# Fitting a nanobody to a Vibrio cyclic diguanosine monophosphate-binding protein

The nanobody covers a patch of strands, loops and the beginning of a helix on a cyclic diguanosine monophosphate-binding protein from Vibrio. On this surface, nonpolar side chains lie among polar and charged ones.

Target sequence: MMERRRFLRVIYQAPVTLKQGDLTFPAMVRDISLHGMLVHCEAPQSLSTDTVIEVSLQLPDSDVEINLIANIVDLKANILRLKVDHIDLESLAHLKRLVELNMGNDDMLHRDLDHLMDQDS

Starting nanobody: QVQLQESGGGLVQAGGSLRLSCAASGSISRIYAMGWYRQAPGKEREFVAGIRLAGTTDYADSVKGRFTISRDNDTVYLQMNSLKPEDTAVYYCAASKLFNIKRAEKVSYWGQGTQVTVSS

In silico complex, binder last:
């Protein structure tokens, strides 16, 4: 059940910075897709799961950042489940490249990218 | 296209306060960050403060604790307190189609600038 045509996920571990209002705290990505990610963190008690969270993923050994706004789907056992709400075009290009490099099926990646582009207002 | 209209600049004595405003109009649906840069004579344009779509703020170290950026709909404000002569510069409103506004080359649109002069 790990492979679904809707949800292309790759195992990827990297530090991220999470922000919500005045809250800033570190986390570690566990897996990532074009639609969301799982991150491990000790979330501050004041974190609201009903408001968006800003994610800044810094690629190691580079100046490249992936910046996005996500909805918090779930928080259990120090795992935040995040769903992408807004992502800028530069970050999307980097995210696509990151997912593509960590999976072997370009056809599934193309289908996910087309879906994200349809959500553009 | 996006148009940025600044207001609120002027002359103020050291220790005083000013509030800058920047109204954005036009095709603003893909603006993910807005903020302020400044340029003193003979110096490069430098980041002052930014606010992202979700409300997250960033500040240059030189203004932390004295300046506050805020947003109300499509207008961004910079409250500048405890002003110093070193804050004298032309202040530019900045908007970006990218979340990262802290580097000038990532800015998509600039205002015309408003002069802030802090006298001793």
């Amino acid at each position: 059940m790990m492979e679904r045509r809707r949800f292309l996920r790759v195992i990827y571990q990297a530090p991220v910075t999470l922000k919500q209002g005045d809250l800033t705290f570190p986390a570690m990505v566990r897996d990532i897709s074009l639609h969301g990610m799982l991150v491990h963190c000790e979330a501050p008690q004041s974190l609201s799961t009903d408001t968006v969270i800003e994610v800044s993923l810094q690629l190691p050994d580079s100046d490249v950042e992936i910046n996005l706004i996500a909805n918090i789907v779930d928080l259990k056992a120090n795992i935040l489940r995040l769903k992408v709400d807004h992502i800028d075009l530069e970050s999307l290009a980097h995210l696509k490249r990151l997912v593509e490099l960590n999976m072997g099926n370009d056809d599934m990646l193309h289908r996910d990218l087309d879906h994200l582009m349809d959500q553009d207002s | 296209q996006v148009q940025l209209q600044e207001s609120g600049g002027g002359l103020v004595q050291a220790g005083g306060s000013l509030r800058l405003s920047c109204a954005a109009s036009g095709s603003i649906s893909r603006i993910y960050a807005m903020g302020w840069y400044r340029q003193a004579p003979g110096k490069e344009r430098e980041f002052v403060a930014g606010i992202r779509l979700a409300g997250t703020t960033d500040y240059a170290d030189s203004v932390k604790g004295r300046f506050t950026i805020s947003r109300d709909n499509d207008t961004v404000y910079l409250q500048m307190n405890s002003l110093k002569p070193e804050d004298t510069a032309v202040y530019y409103c900045a908007a970006s189609k990218l979340f990262n506004i802290k580097r000038a080359e990532k800015v998509s649109y600039w205002g015309q600038g408003t002069q802030v002069t802090v006298s001793s």

Numbering runs sequentially along each chain, without an antibody scheme. All structures and outcomes here are computed, so better and worse describe predicted interfaces, not measured affinities.

At the start, the binder's CDR1 loop meets target His86 and Asp88. CDR2 lies over target Lys19, Glu54, Ile69 and His86, while CDR3 reaches from target Asn67 to Glu90. Every mutation is in the binder, and each candidate is built from and compared with the working design, the best so far.

## 1. What comes of lysine in place of Arg52 and methionine in place of Leu98?

The modelled interface deteriorates sharply. In the working design, Arg52 in CDR2 forms a salt bridge with target Glu54, and Leu98 in CDR3 rests against target Asp88 and Glu90. The candidate cannot be placed reliably, so neither mutation can be singled out, and both are dropped.

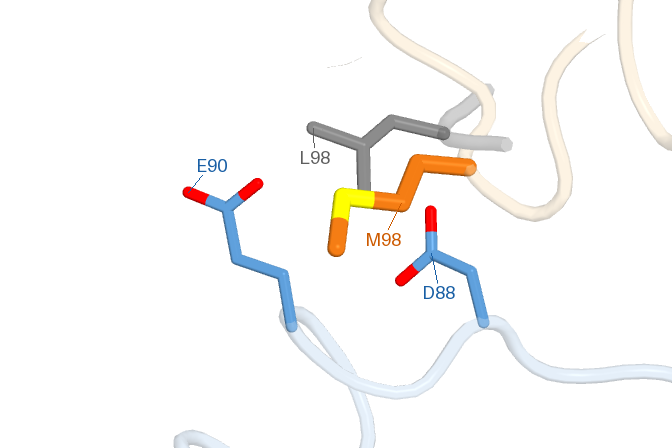
Methionine (orange) in place of Leu98 (gray), with target Asp88 and Glu90 in blue. The close-ups each come from a single predicted structure, whose polar contacts are dashed; the description keeps to bonds found in a majority of the models.

## 2. How does arginine in place of Lys97 fare?

It ranks about the same and is not kept. Either positive side chain at this CDR3 position only grazes target Asp88, which may be why the exchange matters little.

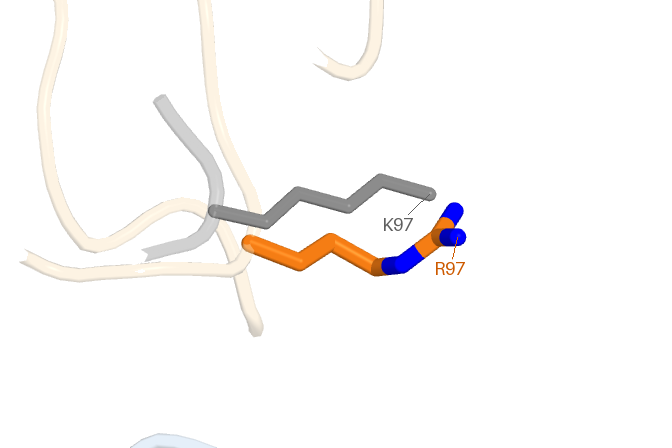
Arginine in place of Lys97, with no target residue near enough to draw.

## 3. What about glutamate in place of Asp58, with arginine in place of Lys97?

This candidate is predicted to bind better, and both mutations enter the working design. Asp58 in CDR2 has a salt bridge to target Lys19, whereas the longer glutamate finds no lasting partner. Binder Arg97 still only brushes target Asp88. Since arginine alone changes little, glutamate seems to make the difference, at least in this pairing, but the contacts do not explain why.

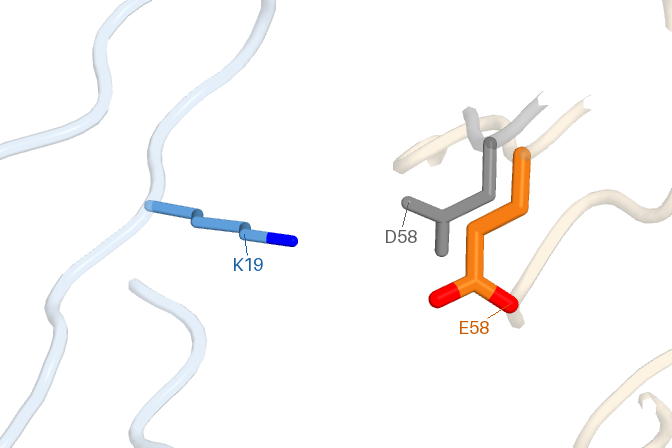
Glutamate in place of Asp58, with target Lys19.

## 4. What does isoleucine in place of Tyr32 do?

The modelled interface improves greatly, and isoleucine is carried forward. Tyrosine at this CDR1 position touches target His86 and Asp88; isoleucine keeps both and adds target Ile87.

Other contacts rearrange. Binder Ser29 gains a backbone hydrogen bond to target His86. Binder Ala54 leaves target Ile69 for Val52, and its backbone hydrogen-bonds to that of target Gly21. Binder Leu98 and Phe99 lose touch with target Glu90 and His86, respectively. Plausibly, replacing a bulky ring with a compact, branched side chain lets CDR1 and CDR2 settle more snugly.

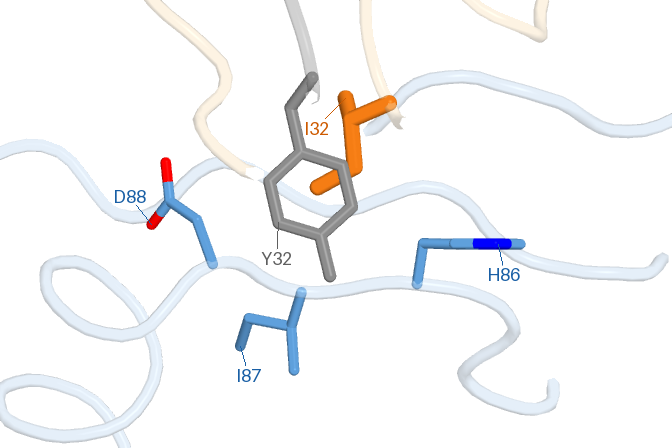
Isoleucine in place of Tyr32, with target His86, Ile87 and Asp88.

## 5. What follows from histidine in place of Ser29 and tyrosine in place of Thr56?

The pair ranks far lower and is discarded. In CDR1, histidine preserves the backbone hydrogen bond to target His86. In CDR2, tyrosine still leans on target Lys19 but loses threonine's packing and hydrogen bond with target Glu54. Binder Arg52 also ends up near target Lys19, positive beside positive. These changes cast suspicion on tyrosine, though neither mutation is tested alone.

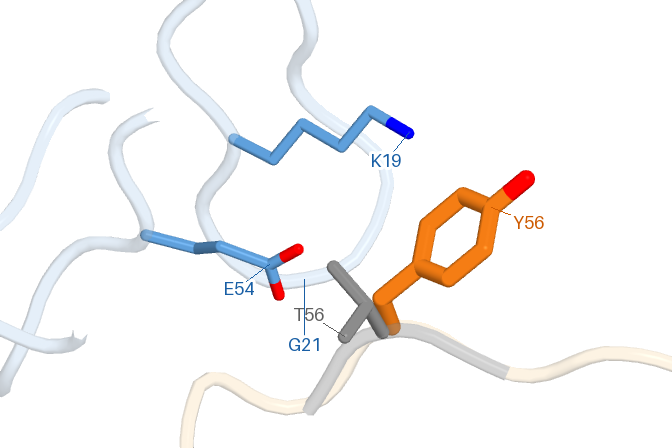
Tyrosine in place of Thr56, with target Lys19, Gly21 and Glu54.

## 6. How do tyrosine in place of Leu98 and serine in place of Phe99 fare together?

By the model, this candidate is far less likely to bind, and the working design stands. Binder Leu98 touches target Asp88, while its CDR3 neighbour Phe99 spreads across target Glu54, Asn67, Leu68, Ile69 and Asp88. With both replaced, no dependable complex emerges. Losing the phenylalanine ring is a reasonable explanation, but this pair cannot establish it.

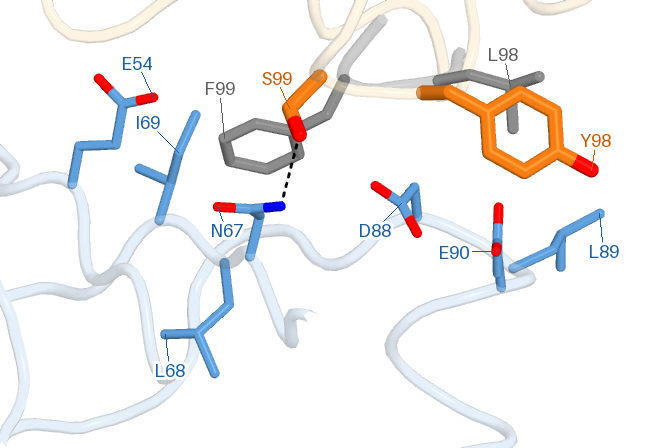
Tyrosine in place of Leu98 and serine in place of Phe99, with target residues including Asn67, Ile69, Asp88 and Glu90.

## 7. What happens with isoleucine in place of Leu98 and aspartate in place of Ser108?

Predicted binding is essentially unchanged, and neither CDR3 mutation is retained. Isoleucine meets target Asp88 just as leucine does, and binder position 108 has no persistent contact with the target as either serine or aspartate.

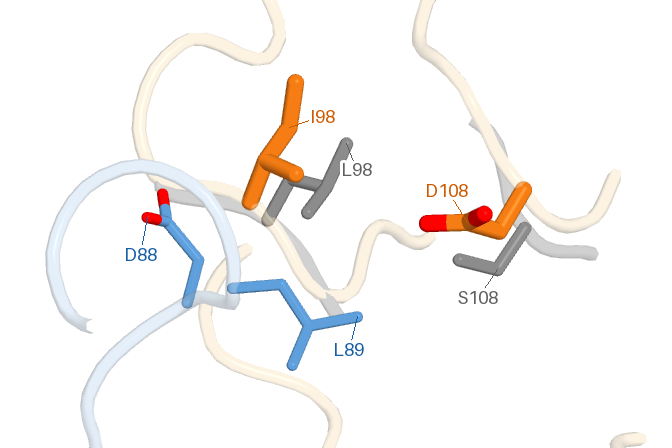
Isoleucine in place of Leu98 and aspartate in place of Ser108, with target Asp88 and Leu89.

## 8. Where does asparagine in place of Thr56 rank?

It ranks lower, so threonine stays. Asparagine retains the contact with target Lys19 and the hydrogen bond to target Glu54, but no longer nestles against that glutamate. Binder Arg52 again approaches the like charge of target Lys19. The hydrogen bond alone appears insufficient: threonine's short, branched shape probably contributes too.

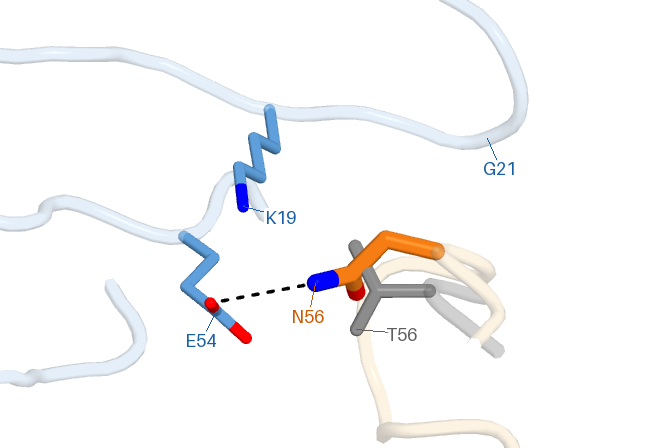
Asparagine in place of Thr56, with target Lys19, Gly21 and Glu54.

## 9. What is the effect of leucine in place of Phe99?

The candidate is predicted to bind much worse and is set aside. Leucine keeps the backbone hydrogen bond to target Asp88 and still meets target Leu68 and Ile69, but it gives up target Glu54 and Asn67 while picking up His86. The nanobody shifts: its Ser29 and Leu53 lose their contacts with target His86, and its Ile32 parts from target Asp88. Being nonpolar is apparently not enough here, and the broad, flat ring may help position the other loops.

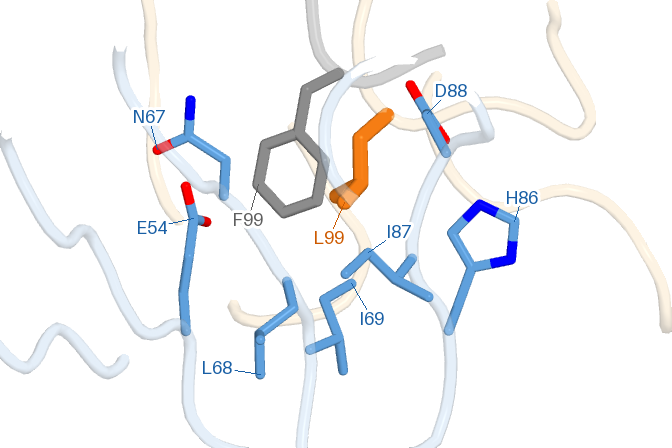
Leucine in place of Phe99, with target residues including Glu54, Asn67, Ile69, His86 and Asp88.

## 10. How does valine in place of Ile32 compare?

The modelled interface deteriorates markedly, so isoleucine remains. Valine is branched in the same way but is a carbon smaller, and it holds target His86 while losing Ile87 and Asp88. Binder Arg52 also draws near the positive target Lys19. Valine seems too short to span this part of the surface.

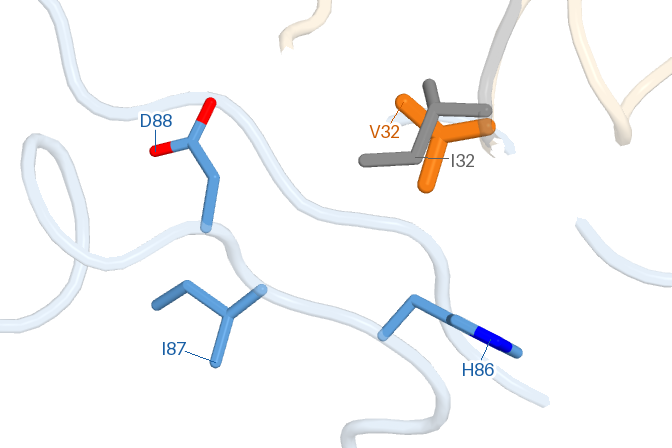
Valine in place of Ile32, with target His86, Ile87 and Asp88.

## 11. What comes of serine in place of Gly55 and arginine in place of Thr56?

Binding becomes far less likely, by the model, and both CDR2 mutations are dropped. In the working design, Gly55 skims target Gly21, and Thr56 fits against target Lys19 and Glu54. The candidate has no trustworthy placement to inspect. Serine might restrict a turn that glycine allows, or arginine might crowd and repel target Lys19, but their effects cannot be separated.

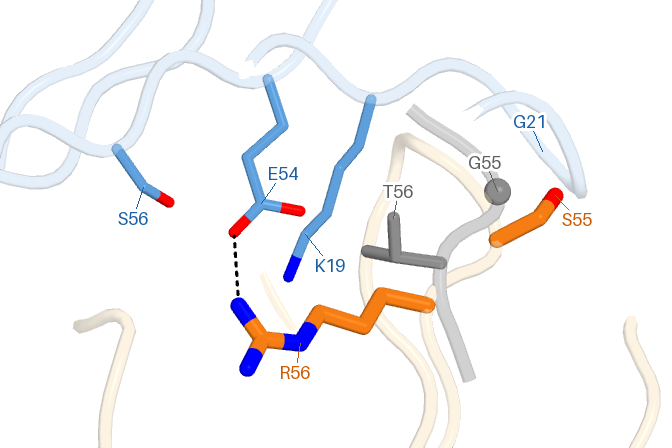
Serine in place of Gly55 and arginine in place of Thr56, with target Lys19, Gly21, Glu54 and Ser56.

## 12. What does serine in place of Phe99 do alone?

It ranks far lower and is rejected. Phenylalanine covers the target strand from Asn67 to Ile69 and makes a backbone hydrogen bond to target Asp88; with serine, the model settles on no convincing arrangement. A small polar side chain presumably leaves that surface uncovered. This mutation alone is enough to produce a fall like that of candidate 6.

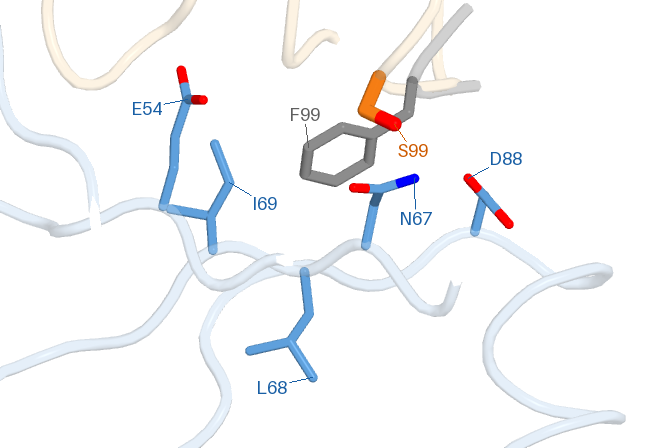
Serine in place of Phe99, with target Glu54, Asn67, Leu68, Ile69 and Asp88.

## 13. What about isoleucine in place of Leu53?

The ranking hardly moves, and the binder keeps leucine. Both side chains at this CDR2 position touch target Ile69, but isoleucine trades target His86 for Val52. Binder Ser29 loses its hydrogen bond to target His86, and binder Ile32 and Phe99 lose target Asp88 and Leu68, respectively. The contacts do not show why these losses cost so little.

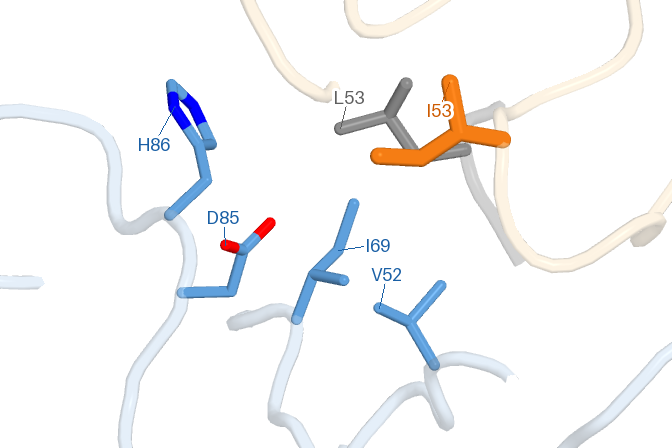
Isoleucine in place of binder Leu53, with target Val52, Ile69, Asp85 and His86.

## 14. How does leucine in place of Ile32 fare?

Much worse binding is predicted, and the working design is unchanged. Leucine touches target Asp88 but loses His86 and Ile87. The surrounding changes from candidate 4 reverse: binder Ser29 and Ala54 lose their backbone hydrogen bonds, Ala54 returns from target Val52 to Ile69, and binder Leu98 and Phe99 regain target Glu90 and His86. Because leucine and isoleucine are the same size, the position of the branch probably matters.

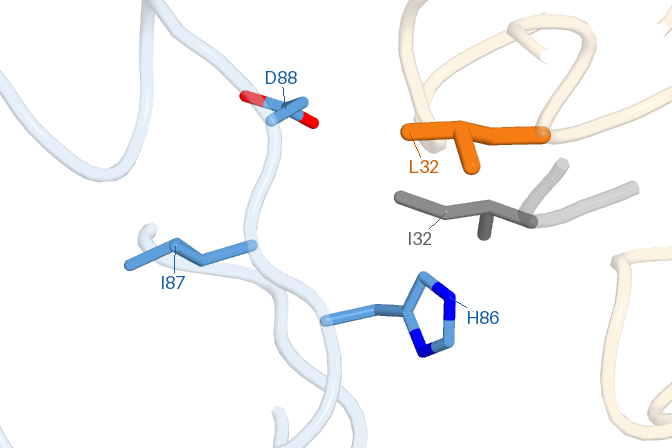
Leucine in place of Ile32, with target His86, Ile87 and Asp88.

## 15. What happens with valine in place of Phe99?

The model makes this candidate far less likely to bind, so phenylalanine stays. The ring's reach from target Glu54 across Ile69 to Asp88 gives way to a complex too uncertain to read. Taken with leucine and serine, valine suggests that smaller side chains cannot fill this site, whether polar or not.

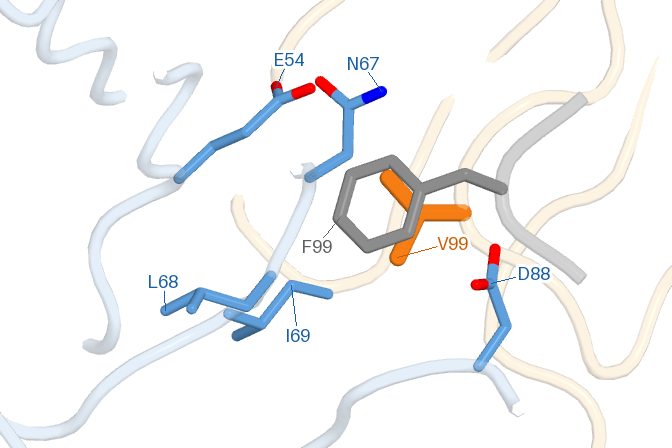
Valine in place of Phe99, with target Glu54, Asn67, Leu68, Ile69 and Asp88.

## 16. What does tyrosine in place of Leu98 do alone?

The modelled interface improves, and tyrosine joins the working design. Leucine touches only target Asp88, whereas tyrosine also extends to Glu90 in the target's helix. A longer aromatic side chain with a polar tip plausibly suits this acidic edge. In candidate 6, any such benefit is hidden by the accompanying serine, which shows how a useful mutation can be discarded along with its partner.

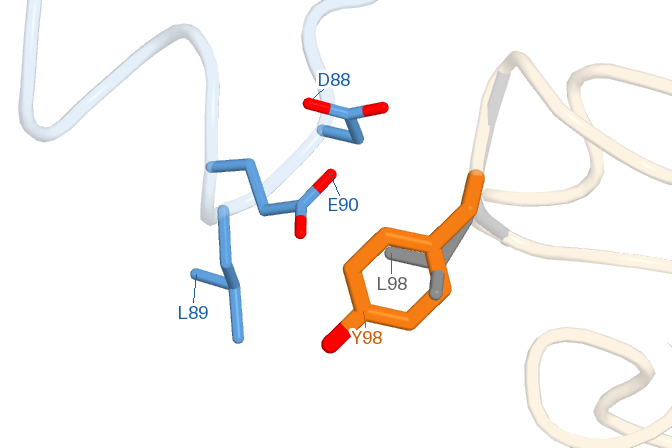
Tyrosine in place of Leu98, with target Asp88, Leu89 and Glu90.

## The final design and what the target asks of a binder

Candidate 16 is the best overall, ranking far above the start with a confidently predicted interface. It carries isoleucine in place of Tyr32, glutamate in place of Asp58, arginine in place of Lys97 and tyrosine in place of Leu98.

Final nanobody: QVQLQESGGGLVQAGGSLRLSCAASGSISRIIAMGWYRQAPGKEREFVAGIRLAGTTEYADSVKGRFTISRDNDTVYLQMNSLKPEDTAVYYCAASRYFNIKRAEKVSYWGQGTQVTVSS

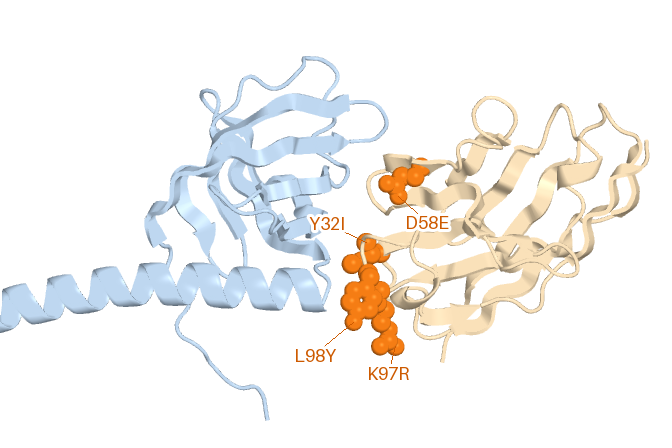
The whole final complex, with the target pale blue, the binder pale orange and the side chains that differ from the start as orange spheres.

The predictions favor closely fitted nonpolar shapes at binder positions 32 and 99. Isoleucine at 32 spans target His86 to Asp88, and tyrosine, valine and leucine all rank far below it. Phenylalanine at 99 covers target Glu54 and Asn67 to Ile69, with a backbone hydrogen bond to target Asp88. Beside it, tyrosine is preferred at binder position 98, facing target Asp88 and Glu90.

In CDR2, the predictions favor threonine at 56, a small side chain that both fits against target Glu54 and hydrogen-bonds to it. Binder Arg52 and Lys106 keep salt bridges to target Glu54 and Glu90, although neither is tested alone, while the bridge from binder position 58 to target Lys19 appears dispensable. Binder positions 53, 97 and 108 tolerate the mutations tried.

By the model, the things to avoid are a smaller side chain at 99, a different shape at 32 and a longer side chain at 56. Arrangements that bring binder Arg52 close to target Lys19 also accompany lower rankings.